A helical surface that mixes aliphatic side chains with charged ones sets a binder two tasks: to cover the hydrocarbon closely, and to leave each nearby charge either paired or solvated. Such a site, on the polymerase beta nucleotidyltransferase domain-containing protein of an unclassified Candidatus Dependentiae, was the target of a ranked series of nanobody variants. All structures and outcomes were computed predictions, and none was tested by experiment.

Target sequence: MHCSIKMETKMLKNIDEKTKKKIIDLISVILPEAQIYLFGSRARQDFRQSSDIDIALNTGEMIDFGIMLEIKDVLNATNIPQKIDVVDMNLISKEMRAEIEAEGILWKK

Starting nanobody: DVQLVESGGGLVQPGGSLRLSCAASESLPSSIIIAWYRQGPGEQRELVAVIISPDDIDYADSVKGRFTISRDNAKNMVYLLMSNLRPEDTAVYYCNRLGHEPWGQGTQVTVSS

The two are predicted to dock like this:
């Protein structure tokens, strides 16, 4: 586990704070037990303003497919202009899980 | 637990308007987020509108500018005002709490050209 998770610094203003809060709040209403990570280019500080927002969820077990669809639907209905991609950490490849564990930013425990 | 019952559906001509009602069996705490969904023939259910708070309302792109969700806590009601209706808006419409599994019967909206 690398200290590359920069939870205590504000240097990672790669997402507007209102946008971040809205994403966290909506997911938490639907799936309150989920840990929420930002990953991908925004977590690596390697992004453009138009880059996707890549979100990983972890409940410790596979998330019900219907719940994942509802999360994706509600996030896509918002006025957030970027595409929001949501993955279940318990269903992704070992390689992607390792990427998230190494470079991801924990948004909610 | 709060039960939600949809009503107000019907047959309407293209370009017409219709107001759907969602009656709650009791007071709706502000922590309960209500959304409208729809399911067209042979399609998956999709979110149409969500009212997170009086100042935080979101719509699916397909209905933005035409539909208005509102919530009246004094009457335990949530509404969906649909304007400029199109044949592709034909669906069974449901109101439900965000993240809640049991669905009501819904109310049929048919936009007939």
């Amino acid at each position: 586990m690398h200290c590359s998770i920069k939870m205590e610094t504000k240097m990672l203003k790669n997402i507007d704070e209102k946008t971040k809060k809205k994403i966290i709040d909506l997911i938490s209403v639907i799936l309150p037990e989920a840990q929420i990570y930002l990953f991908g280019s925004r977590a690596r500080q390697d992004f453009r303003q138009s880059s996707d927002i890549d979100i990983a969820l972890n409940t410790g077990e596979m998330i019900d497919f219907g719940i994942m669809l509802e999360i994706k639907d509600v996030l896509n209905a918002t006025n957030i202009p970027q595409k929001i991609d949501v993955v279940d950490m318990n269903l992704i490849s070992k390689e992607m899980r390792a990427e998230i564990e190494a470079e991801g930013i924990l948004w909610k425990k | 637990d709060v039960q939600l019952v949809e009503s107000g559906g019907g047959l309407v001509q293209p370009g017409g308007s219709l107001r759907l009602s969602c009656a709650a069996s009791e007071s709706l705490p502000s922590s309960i987020i209500i959304a409208w969904y729809r399911q067209g023939p042979g399609e998956q259910r999709e979110l149409v509108a969500v009212i997170i708070s009086p100042d935080d309302i979101d719509y699916a792109d397909s209905v933005k500018g035409r539909f208005t969700i509102s919530r009246d806590n004094a009457k335990n009601m949530v509404y969906l005002l649909m304007s400029n209706l199109r044949p592709e808006d034909t669906a069974v419409y449901y109101c439900n709490r965000l993240g809640h599994e049991p669905w009501g019967q819904g109310t049929q909206v048919t936009v007939s050209s």

Residues were numbered sequentially along each chain, without an antibody scheme. In the starting model, binder I33, L47, I52 and L98 covered target L26, V29, I30 and V74. Binder Y37 and G99 hydrogen-bonded to target E70, while D56 and D58 paired with target K22. Each variant was made from, and compared with, the best design so far, termed the reference.

The D56Q mutation removed the CDR2 charge that formed a salt bridge with target K22. It was predicted to be deleterious. The variant could not be placed reliably, perhaps because a neutral amide is a poorer partner for lysine.

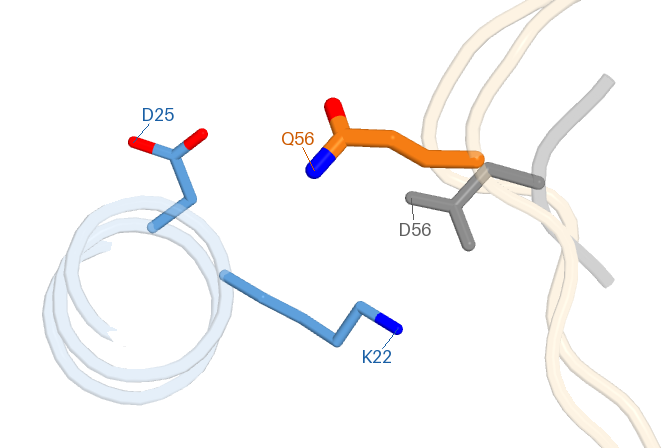
D56Q is shown near target K22 and D25, with the old side chain gray, the new one orange and target residues blue. In every panel, a dashed line is a polar contact in that particular model; only those that persist from model to model count as bonds in the text.

Also in CDR2, I52K replaced an isoleucine that rested against target L26. The variant scored below the reference. Its binding mode was uncertain, plausibly reflecting the cost of desolvating a charge against leucine.

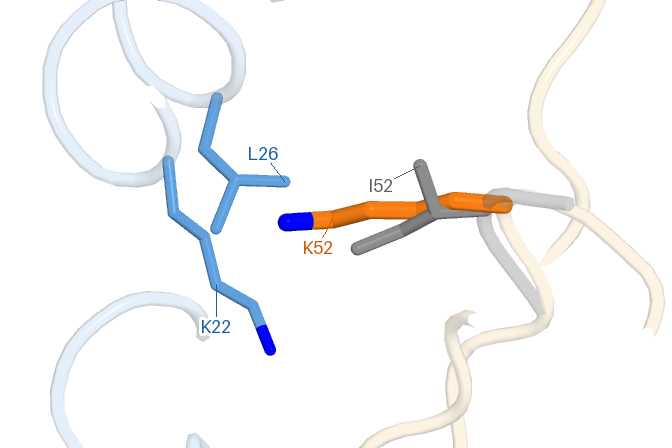
I52K is overlaid on the earlier pose beside target K22 and L26.

In CDR3, G99R altered a glycine whose backbone hydrogen-bonded to target E70. Weaker binding was predicted. No dependable complex emerged, suggesting that arginine's bulk outweighed any attraction to the glutamate.

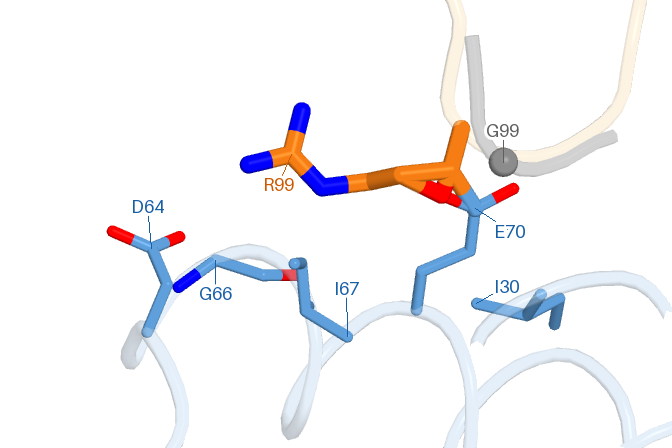
G99R is shown with target I30, D64, I67 and E70.

Y59D exchanged a CDR2 tyrosine that only grazed target A77. This variant scored far above the reference and replaced it. The aspartate was equally peripheral, but binder V50 now lay against target V74. The benefit may therefore have been indirect, arising from how CDR2 settled on the helix.

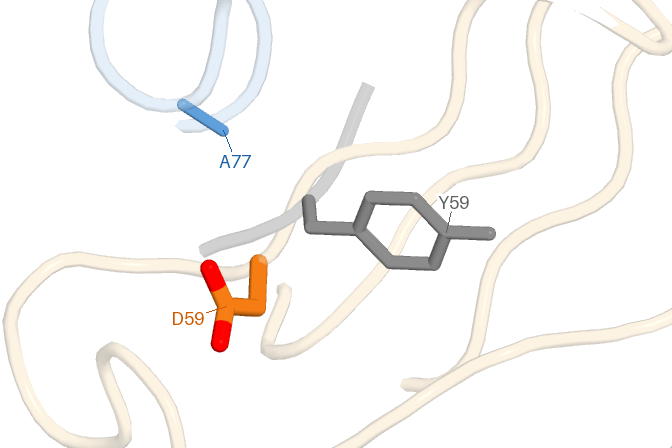
Y59D is shown beside target A77.

L98K changed the CDR3 leucine lodged among target V29, I30, E70 and V74. It was predicted to be strongly deleterious. No convincing arrangement was found, presumably because this largely apolar patch suited a charged amine poorly, even with E70 nearby.

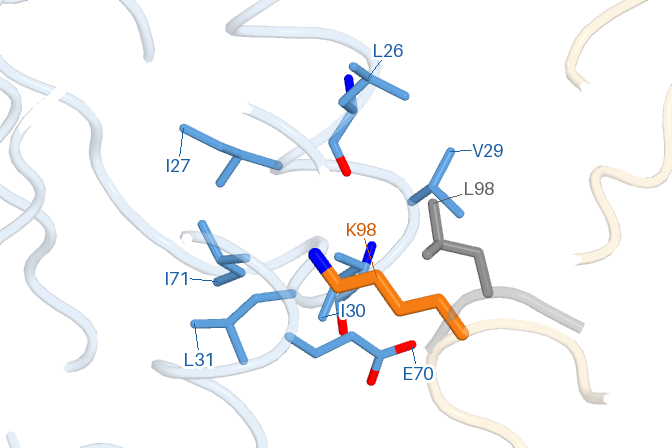
L98K is overlaid on the earlier pose near target V29, I30 and E70.

L98F offered the same target residues an aromatic ring in place of leucine. By the score, it was far inferior. The complex was poorly defined, implying that hydrophobicity was insufficient without a matching shape.

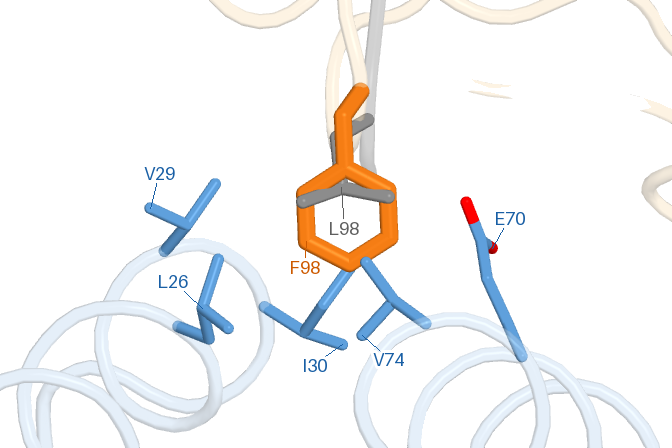
L98F is shown with target V29, I30, E70 and V74.

D58H replaced a CDR2 aspartate that, in the current reference, lay against target A77 and T78. The mutation was predicted to be beneficial and was carried forward. Histidine kept these contacts and also reached target N79, so its polar ring probably covered more of the loop following the helix.

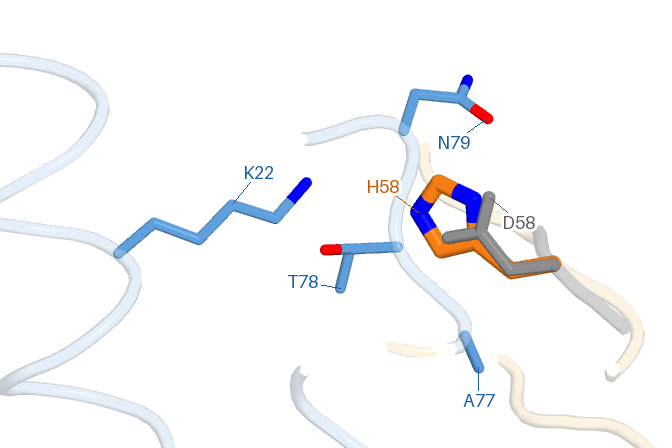
D58H is shown with target K22, A77, T78 and N79.

L98A shortened the side chain that met target V29, I30, E70 and V74. The variant was predicted to bind much more weakly. It had no reliable orientation, and alanine likely left the patch underfilled. Together, the substitutions here pointed to a need for leucine's size, shape and apolarity.

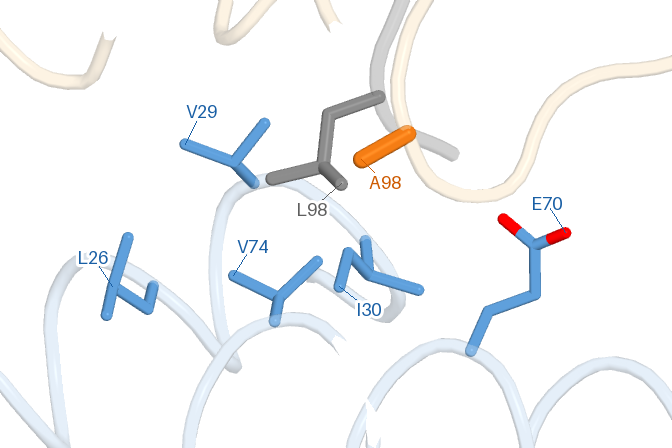
L98A is shown with target V29, I30, E70 and V74.

At the adjacent binder position, R97N replaced an arginine in marginal contact with target E70. It scored below the reference. The nanobody adopted a different pose, with asparagine just brushing target A77, so arginine may have served mainly to organize CDR3.

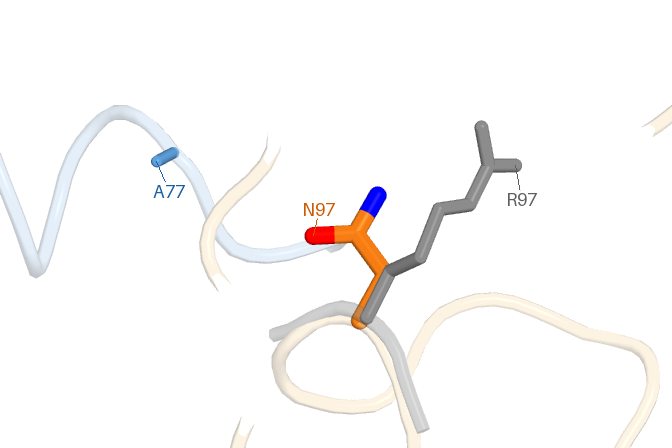
R97N is shown near target A77, with the old binder overlaid on the new pose.

G99A added a methyl group where the binder backbone bonded to target E70. The predicted effect was strongly deleterious. Alanine preserved that bond and touched target I30, but binder L47 lost its backbone hydrogen bond to target D73, and L98 lost contact with E70. As with arginine, a side chain here seemed to hinder close approach.

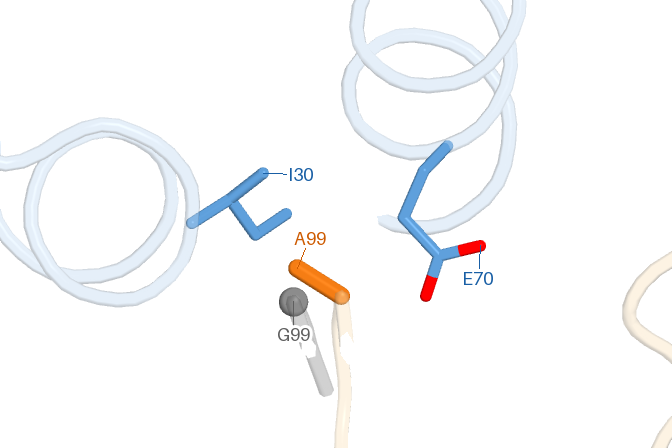
G99A is shown with target I30 and E70.

H58Y enlarged the ring lying across target A77, T78 and N79. The variant was inferior by the score. Tyrosine retained those contacts and added a hydrogen bond to target K22, so the contacts did not explain the decline.

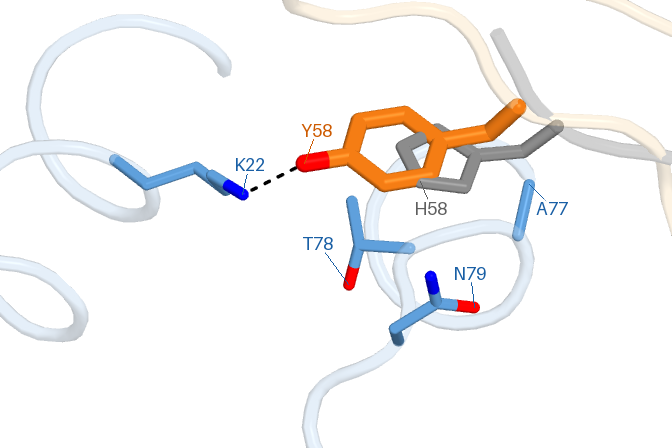
H58Y is shown with target K22, A77, T78 and N79.

H58L made the same histidine aliphatic, opposite target A77, T78 and N79. It was predicted to weaken binding. Leucine kept A77 and T78 but missed N79. The hydrogen bond from binder L47 to target D73 also disappeared, as did the contacts of V50 with target V74 and L98 with target E70, suggesting a wider loosening.

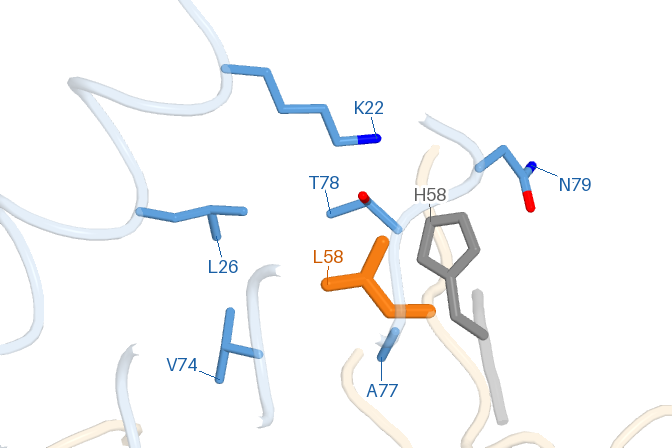
H58L is shown with target V74, A77, T78 and N79.

L98F was examined again with H58 present, replacing the leucine that still contacted target V29, I30, E70 and V74. It scored far below the reference. No trustworthy complex resulted, consistent with a shape mismatch in either background.

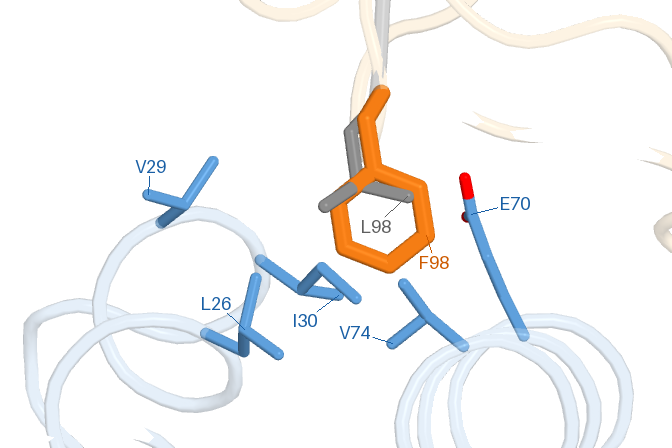
L98F is overlaid on the earlier pose near target V29, I30, E70 and V74.

E101R reversed the charge of a CDR3 residue with no persistent target contact. The variant was predicted to bind more tightly and became the reference. Arginine made no lasting contact either, leaving the gain without a direct explanation, although longer-range attraction to the target's acidic residues was a possibility.

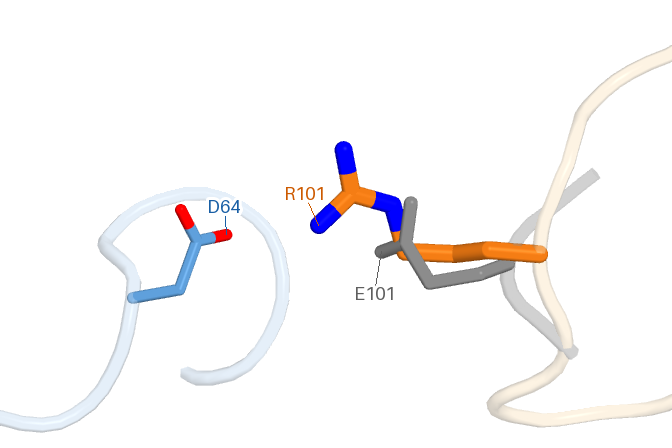
E101R is shown with target D64.

D59M placed methionine where the binder's aspartate skimmed target A77. This variant was far inferior by the score. Methionine likewise hardly met A77, while binder H58 gained a hydrogen bond to target K22 and L47 lost its bond to target D73. Since aspartate outscored both tyrosine and methionine, a short acidic residue may have helped position its neighbors.

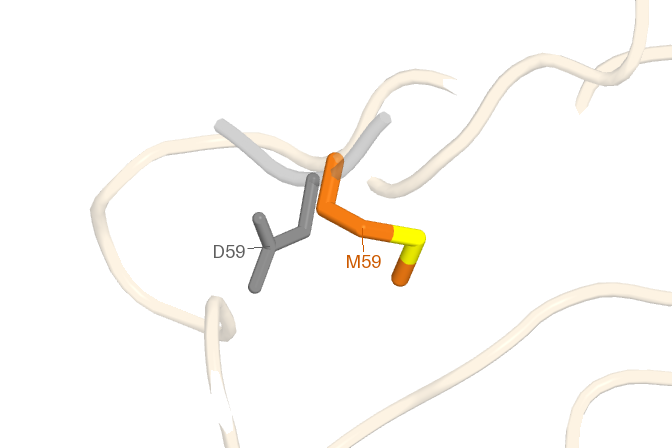
D59M is shown with no target residue close enough to be drawn.

H58Y was revisited with R101 present, again replacing the histidine against target A77, T78 and N79. It was predicted to be deleterious. Tyrosine once more kept these contacts and bonded to target K22, showing that an added hydrogen bond need not improve a modelled interface.

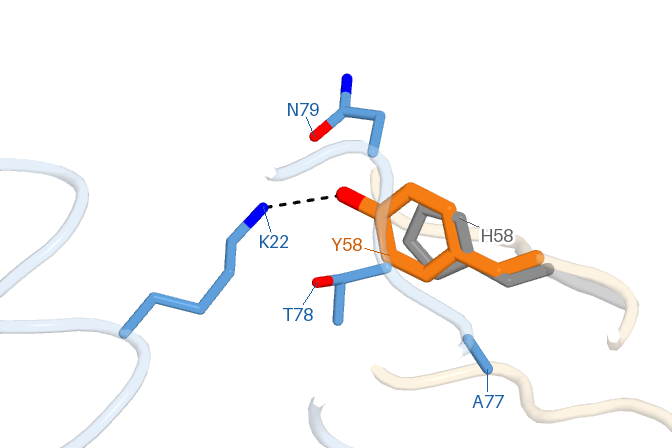
H58Y is shown beside target K22, A77, T78 and N79.

The best design overall combined Y59D, D58H and E101R. It scored far above the starting nanobody, and its interface was predicted with confidence.

Final nanobody: DVQLVESGGGLVQPGGSLRLSCAASESLPSSIIIAWYRQGPGEQRELVAVIISPDDIHDADSVKGRFTISRDNAKNMVYLLMSNLRPEDTAVYYCNRLGHRPWGQGTQVTVSS

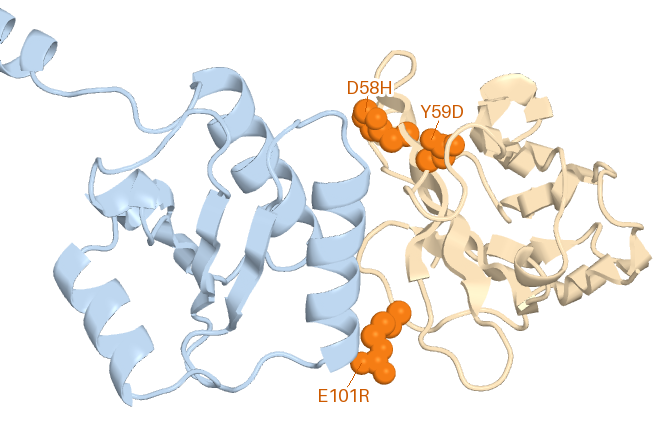
The final complex is shown with the target pale blue, the binder pale orange and the side chains that differ from the start as orange spheres.

Against this target, the predictions favored an aliphatic core with specific polar contacts around it. Binder L98 covered target V29, I30 and V74, supported by I52 against L26 and by L47 and V50 against V74. Binder Y37 and the G99 backbone bonded to target E70, the L47 backbone bonded to target D73, and Q44 lay against target F65 and L69, although positions 37, 44, 47 and 50 were never varied. At the rim, the preferred residues were an acid at 56 opposite target K22, histidine at 58 across target A77 to N79, and, despite little direct contact, aspartate at 59 and arginine at 101. The predictions disfavored a charged, aromatic or truncated residue at 98, a side chain at 99, lysine at 52, glutamine at 56, tyrosine or leucine at 58, bulky uncharged residues at 59, and asparagine in place of R97.